# Nanobody substitutions against ribosome maturation factor RimM

The target is ribosome maturation factor RimM from Actinomycetes.

Target sequence: MFIVDTADLPTIDDPDEFYDHELEGMRVITVDGTAVGVVREVLHTAAGELLSVKADPDGREVLVPFVSAIVTSVSRETSTVCIDPPDGLLNLDQV

Starting nanobody, numbered sequentially along the chain: DVQLQASGGGSVQAGGSLRLSCVASQNISSFLGVGWYRQVPGSQRERVALILLDLILYAGSVEGRFTISRDNAKNSIYLQMNNLKPEDSAVYYCRALRFNTYWGQGTQVTVSS

Predicted complex (target, then binder):
Amino acid sequence: MFIVDTADLPTIDDPDEFYDHELEGMRVITVDGTAVGVVREVLHTAAGELLSVKADPDGREVLVPFVSAIVTSVSRETSTVCIDPPDGLLNLDQV
Amino acid sequence: DVQLQASGGGSVQAGGSLRLSCVASQNISSFLGVGWYRQVPGSQRERVALILLDLILYAGSVEGRFTISRDNAKNSIYLQMNNLKPEDSAVYYCRALRFNTYWGQGTQVTVSS
Repeated sequence: MFIVDTADLPTIDDPDEFYDHELEGMRVITVDGTAVGVVREVLHTAAGELLSVKADPDGREVLVPFVSAIVTSVSRETSTVCIDPPDGLLNLDQV
Repeated sequence: DVQLQASGGGSVQAGGSLRLSCVASQNISSFLGVGWYRQVPGSQRERVALILLDLILYAGSVEGRFTISRDNAKNSIYLQMNNLKPEDSAVYYCRALRFNTYWGQGTQVTVSS
């Protein structure tokens, strides 16, 4: 159950709390500047949240755990989520 | 760093069942993901089942027949495979996602018609 009064509840260890609708539409880039895609929705699980990212250009779904180990920054000003993904996270379908 | 030991493969008639096990050398409770992949010669490894946080993903071809689970107390990941078909024949690999990706050695599953 996600309860929102006057502030976002945290989904990472960062002090910035975000509503789902604030994250939806944000661009996702890696720390080295590689574009991944755009956040389509936030998936909520008992273990935390995942960003469902529509990858460019093929539109495939990339699932990114919304945790401080992966998400290095979120900027409302630039509408950008920056990630440092573990090896293989961006192509979990095949290797 | 993290070592994974897969077991439980074997030969079975179509319609049969097998249970694969994968034991990790470290506590799996903090892993971002754990899963099972399979590979036939000449192909890439394909995802069969994956737990990413608490989200469970299955390949469409196994949905309803296979069940992934984990037991954090035993550092183990399981794949229950029911109603096996010849096309499920492959080498099955367990995978762990932490700061890096880690693979077990494969275990062969052979389903005869």

All structures and binding outcomes here come from prediction, and none has been measured.

## Round 1: D54→N

Variant D54→N is predicted to be affinity-lowering. In the binder's CDR2, D54 lies against target A46 and A47 and hydrogen-bonds to the A47 backbone. Asparagine keeps only the contact with A47. The side chains are similar in size, so the amide probably suits this backbone less well than the carboxylate. The starting design remains the running best.

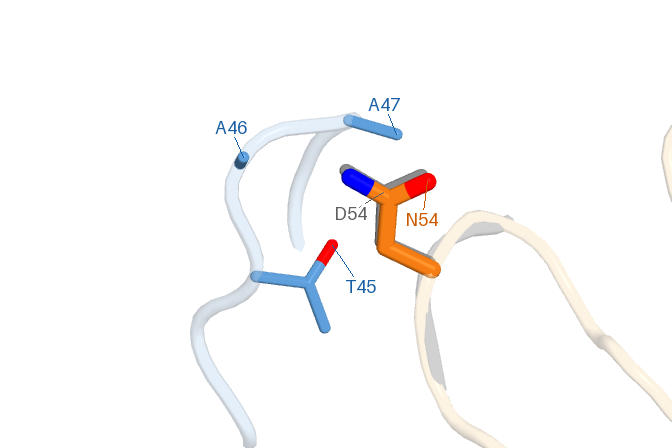
D54→N beside target T45, A46 and A47, with the old side chain gray, the new one orange and the target's residues blue. Each close-up shows one of several predicted models, with close polar atoms joined by dashes; a bond that most other predictions lack is treated as absent in the text.

## Round 2: L52→P

The sequence containing L52→P is predicted to bind much more loosely. Binder L52, in CDR2, rests on a hydrophobic patch of target L50, L63 and P65. With proline, the complex cannot be placed reliably. Proline has less reach, lacks a backbone NH and restricts the chain, any of which could disturb the fit. L52 stays.

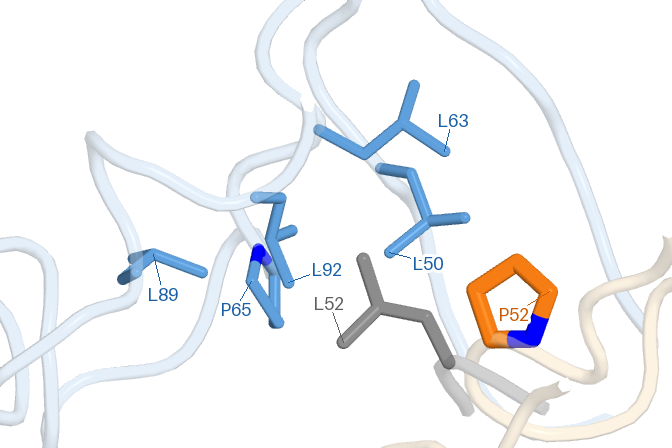
L52→P with target L50, L63, P65, L89 and L92.

## Round 3: L53→Y/R98→K

With L53→Y/R98→K applied, predicted binding is sharply reduced. Binder L53 in CDR2 contacts target G48, L50 and P65, while R98 in CDR3 only grazes target P86. The variant yields no trustworthy binding mode, so there are no new contacts to explain the drop or assign it to either substitution. Neither is kept.

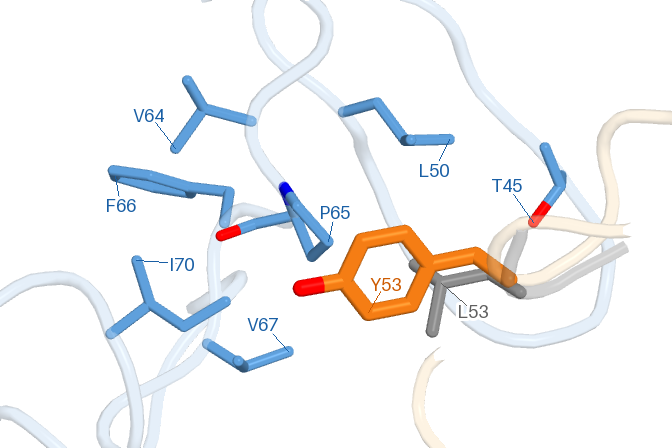
L53→Y laid onto the earlier design's pose, near target T45, L50, P65 and V67.

## Round 4: L53→Y/I56→P/R98→K

Under L53→Y/I56→P/R98→K, computed affinity goes down. Y53 keeps leucine's partners and adds target A47, and K98 skims target P86 as arginine did. Binder L55 gains target L50, but binder R45 loses target V95 and binder L52 loses target P65.

I56→P is the only difference from round 3, and the penalty is smaller. CDR2 position 56 has no stable target contact with either residue, so proline may act through loop shape. The starting design still leads.

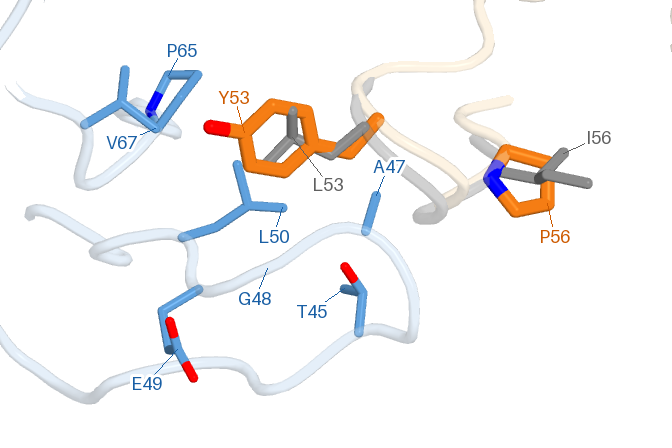
L53→Y/I56→P with target A47, G48, E49, L50 and P65.

## Round 5: L32→I/D54→G

The L32→I/D54→G variant is predicted to perform better than the running best. In CDR1, I32 keeps leucine's contact with target I70 and adds P65. G54 gives up aspartate's hydrogen bond and only brushes target T45 and A47, while neighboring binder L55 gains target L63.

Glycine may let CDR2 settle onto the hydrophobic patch, outweighing the lost bond, though the two substitutions cannot be separated here. Both carry forward.

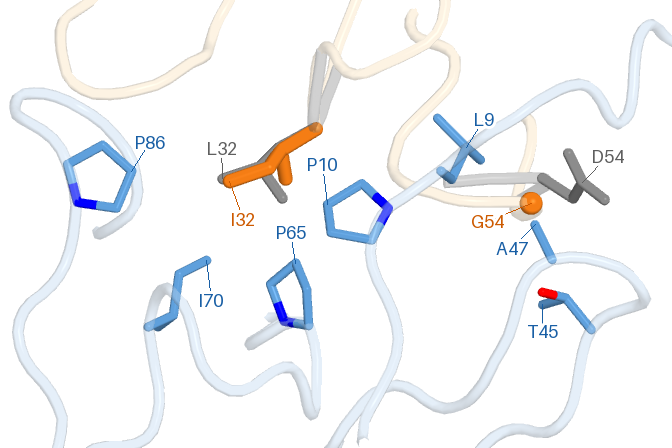
L32→I/D54→G with the old binder laid onto the new pose, near target T45, A47, P65 and I70.

## Round 6: L97→M

Variant L97→M is modelled as affinity-enhancing. In CDR3, leucine touches target P86, whereas methionine reaches target L89 and L92. The longer, unbranched side chain seems better able to fit against these leucines. The gain comes even though binder I32 slips away from target P65 and I70. M97 joins the running best.

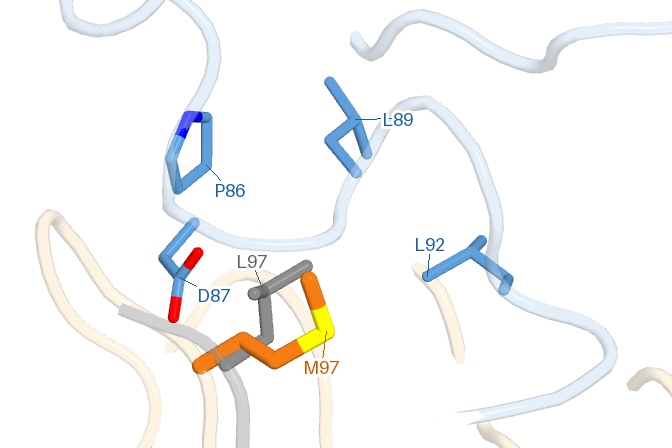
L97→M with target P86, D87, L89 and L92.

## Round 7: T101→N

The sequence containing T101→N is expected to bind about as tightly as the running best. In CDR3, threonine's contact with target D87 becomes a hydrogen bond from asparagine to the D87 backbone. Binder G54 also gains a backbone hydrogen bond to target T45, while binder L53 loses target A47. New hydrogen bonds can bring little net gain, since they replace bonds to water. T101 stays for now.

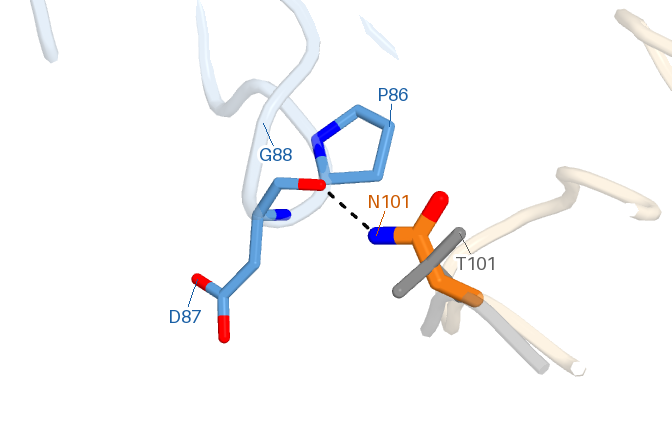
T101→N beside target P86, D87 and G88.

## Round 8: L53→V/G54→D/L55→Q

With L53→V/G54→D/L55→Q applied, modelled binding is greatly reduced. Binder L53 spans target A47, G48, L50, P65 and V67, but the shorter valine holds only P65. Polar Q55 moves from target L63 to target L50. D54 hydrogen-bonds to target T45 and the backbone of A46 and A47.

Those bonds apparently cannot make up for the lost hydrophobic coverage, although no single CDR2 substitution can be blamed. The running best is unchanged.

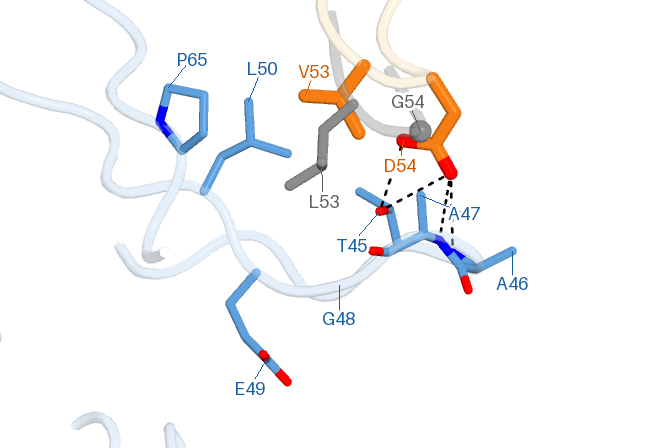
L53→V/G54→D with target T45, A46, A47, L50 and P65.

## Round 9: G54→I

Under G54→I, predicted affinity falls steeply. Glycine sits just within reach of target T45 and A47, and with isoleucine no dependable complex emerges. A bulky, beta-branched residue could crowd this stretch of the target or prevent a backbone shape that CDR2 needs. G54 stays.

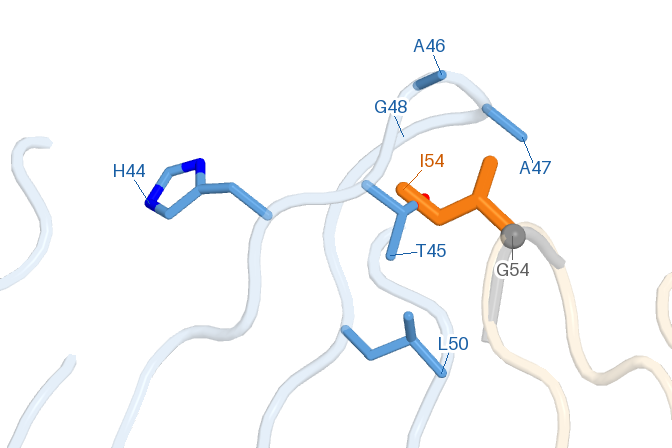
G54→I laid onto the earlier design's pose, near target T45, A46, A47 and G48.

## Round 10: I32→L/G54→D/M97→I

The I32→L/G54→D/M97→I variant is computed to perform worse than the running best. L32 contacts target V67 and I70, and D54 restores the hydrogen bond to the target A47 backbone. However, I97 reaches only target P86, giving up L89 and L92. Binder L53 also loses target A47, and binder L55 loses target L63.

That last contact arrived with G54 in round 5, which fits the idea that glycine helps seat its neighbors. The shorter reach at 97 may also matter. None of the three is kept.

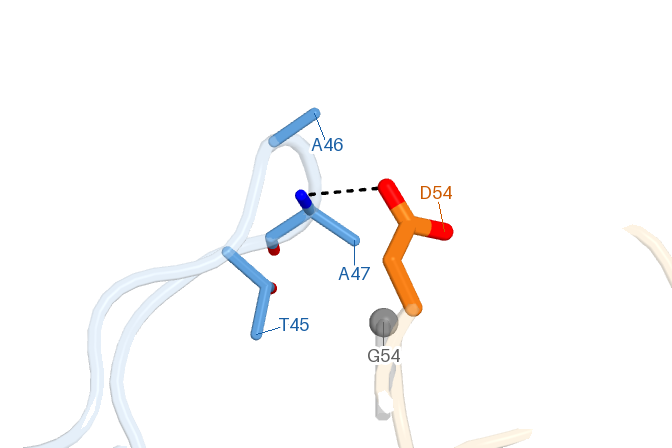
G54→D beside target T45, A46 and A47.

## Round 11: G54→M/F99→V

Variant G54→M/F99→V is predicted to be strongly affinity-lowering. M54 lies against target A46 and A47. In CDR3, F99 has only glancing contacts with target A69, P86 and D87, and V99 forms a backbone-to-backbone hydrogen bond with D87.

Meanwhile, binder L53 loses target A47 and G48, and binder L55 loses target L63. Together with round 9, this suggests that bulk at 54 displaces CDR2, though F99→V may contribute. Both are dropped.

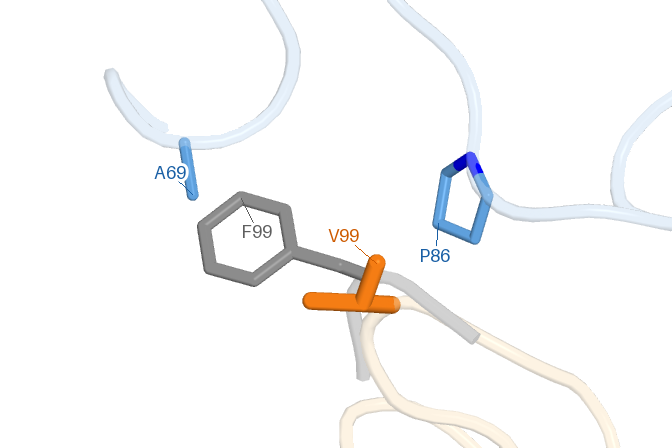
F99→V near target A69 and P86.

## Round 12: L53→Y/R95→W/T101→N

The sequence containing L53→Y/R95→W/T101→N is predicted to bind more tightly. Y53 covers all of leucine's partners, adds target E49 and hydrogen-bonds to the target A47 backbone, while its own backbone bonds to target T45. In CDR3, W95 rests against target L92, which arginine scarcely reached, and N101 again bonds to the target D87 backbone. Binder L52 gains target L89 and binder M97 gains P86, while framework Y37 and Q44 lose some contact with the target's C-terminal tail.

T101→N was neutral alone, so the added aromatic surface is the likelier source of the gain. Y53 also appeared in the weaker variants of rounds 3 and 4, so its value may depend on context, perhaps on G54. All three carry forward.

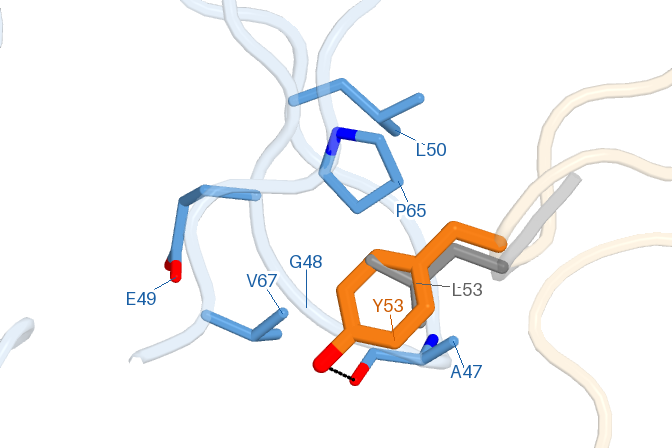
L53→Y with target A47, G48, E49, L50, P65 and V67.

## Round 13: Y53→L/W95→R/M97→I

With Y53→L/W95→R/M97→I applied, binding is expected to be much reduced. L53 loses both of tyrosine's hydrogen bonds and retains only target G48, L50 and P65. R95 has just a faint hold on target L92, and both I97 and binder L52 lose target L89.

Binder I32 regains target P65 and I70, but that apparently does not offset thinner coverage in both CDR2 and CDR3. The round 12 design stands.

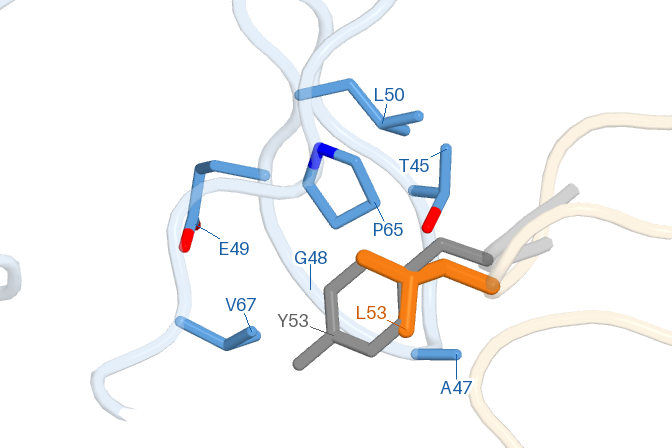
Y53→L with target T45, A47, G48, L50, P65 and V67.

## Round 14: I32→V/L52→N/Y53→E

Under I32→V/L52→N/Y53→E, modelled affinity drops heavily. The binder adopts a different pose. N52 leaves target L50, L63 and L89 for T45 and A46, E53 touches only target A46, and V32 moves from target P86 to T45, A47 and L50. Putting polar side chains at both 52 and 53 plausibly removes what anchors CDR2 on the hydrophobic patch. The variant is discarded.

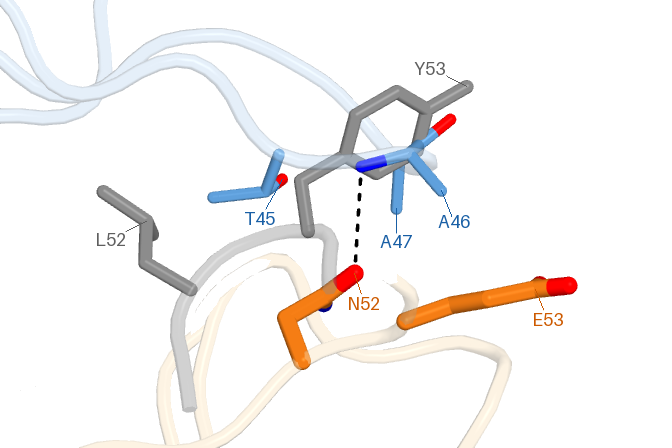
Y53→E/L52→N with the old binder laid onto the new pose, near target T45, A46 and A47.

## Round 15: Y53→F

The Y53→F variant is predicted to perform on par with the running best. Phenylalanine keeps tyrosine's packing partners and the backbone hydrogen bond to target T45. The bond to the target A47 backbone goes, as does binder L52's contact with target L89. This single substitution suggests that the hydroxyl is dispensable as long as the ring remains. Y53 is retained.

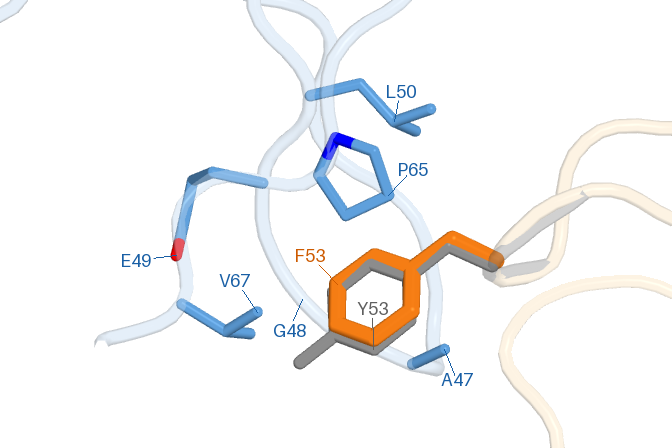
Y53→F with target A47, G48, E49, L50, P65 and V67.

## Round 16: Y53→S/N101→L

Variant Y53→S/N101→L is computed to be markedly affinity-lowering. S53 keeps the backbone bond to target T45, but its packing shrinks to target L50 and P65. L101 cannot make asparagine's side-chain hydrogen bond and only skirts target D87 and G88. Since exchanging threonine and asparagine at 101 mattered little, the missing ring is the likelier cause, though leucine there is not tested alone. Neither is kept.

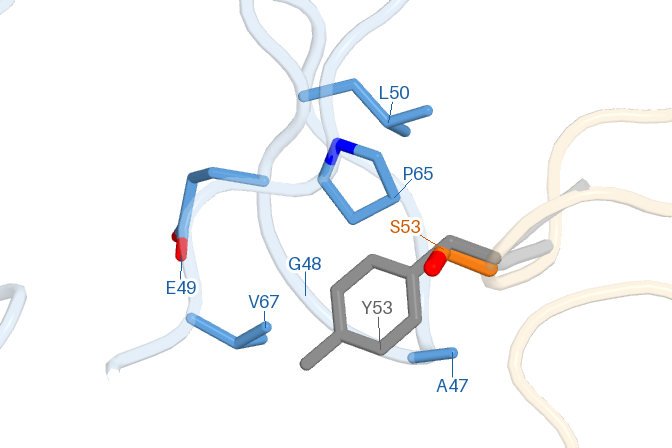
Y53→S with target A47, G48, E49, L50, P65 and V67.

## Round 17: Y53→D/R98→Y

The sequence containing Y53→D/R98→Y is expected to bind far more loosely. The pose changes, leaving D53 with target A47 and a backbone-to-backbone bond to target A46. Y98 makes no consistent contact, where arginine had a marginal one with target P86. As in round 14, an acid at 53 accompanies a shifted binder, plausibly because it suits neither the nonpolar surface nor nearby target E49. The running best holds.

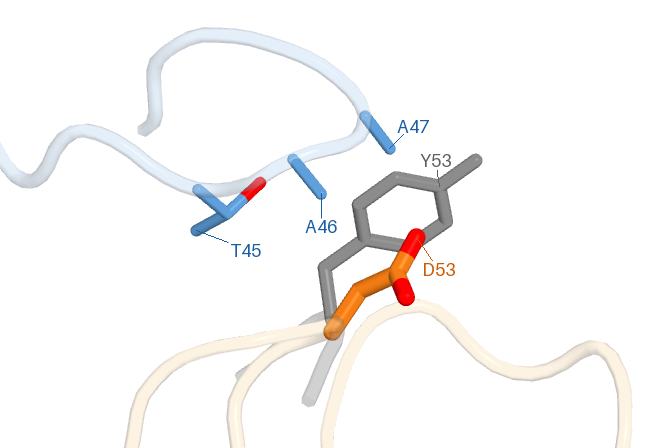
Y53→D with the old binder laid onto the new pose, near target T45, A46 and A47.

## Round 18: L50→V

With L50→V applied, predicted binding is maintained. Binder L50 in CDR2 touches target L92, and the shorter valine loses that contact, while binder L52 picks up target P65. The new contact may compensate, or binder W95 may already cover target L92 well enough. The leucine stays.

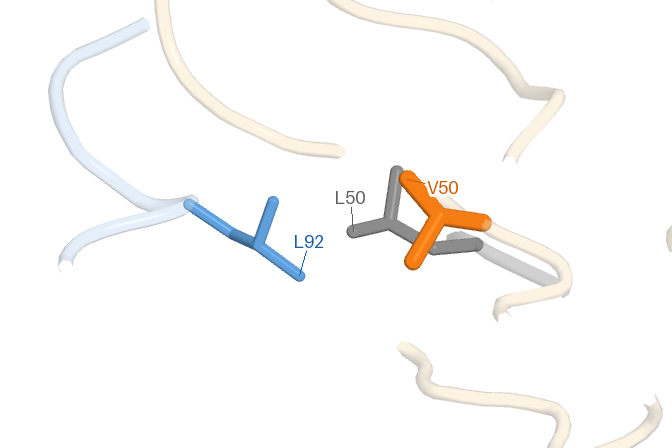
Binder L50→V beside target L92.

## The overall best design

The round 12 design, L32→I/L53→Y/D54→G/R95→W/L97→M/T101→N, is the overall best. It is predicted to bind far better than the starting nanobody, with a confidently modelled interface.

Final sequence: DVQLQASGGGSVQAGGSLRLSCVASQNISSFIGVGWYRQVPGSQRERVALILYGLILYAGSVEGRFTISRDNAKNSIYLQMNNLKPEDSAVYYCWAMRFNNYWGQGTQVTVSS

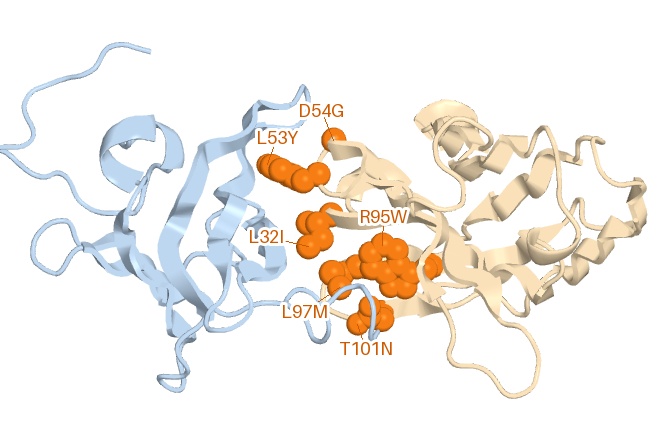
The whole final complex, with the target pale blue, the binder pale orange and side chains that differ from the start as orange spheres.

## What this target wants from a binder

The predictions favor a hydrophobic CDR2 spread over target L50, L63, P65 and V67, with leucines at binder 52, 55 and 57. At 53 they favor an aromatic ring, tyrosine or phenylalanine, at least alongside G54 and the final CDR3. Glycine is the preferred residue at 54, even though aspartate makes more hydrogen bonds.

On target P86, L89 and L92, the predictions favor methionine's flexible reach at binder 97. W95 and I32 add nonpolar contact there, although neither is tested alone. Binder 101 accepts threonine or asparagine, and binder 50 accepts leucine or valine. The framework holds the target's tail through Y37's hydrogen bond to the L92 backbone, R47's salt bridge with D93 and W103's contact with V95, none of which is probed by substitution.

The predictions disfavor proline at 52 and bulk at 54 and, from combined substitutions, small or acidic residues at 53, polar residues at 52 or 55 and isoleucine at 97. Above all, they argue against giving up hydrophobic coverage for extra hydrogen bonds.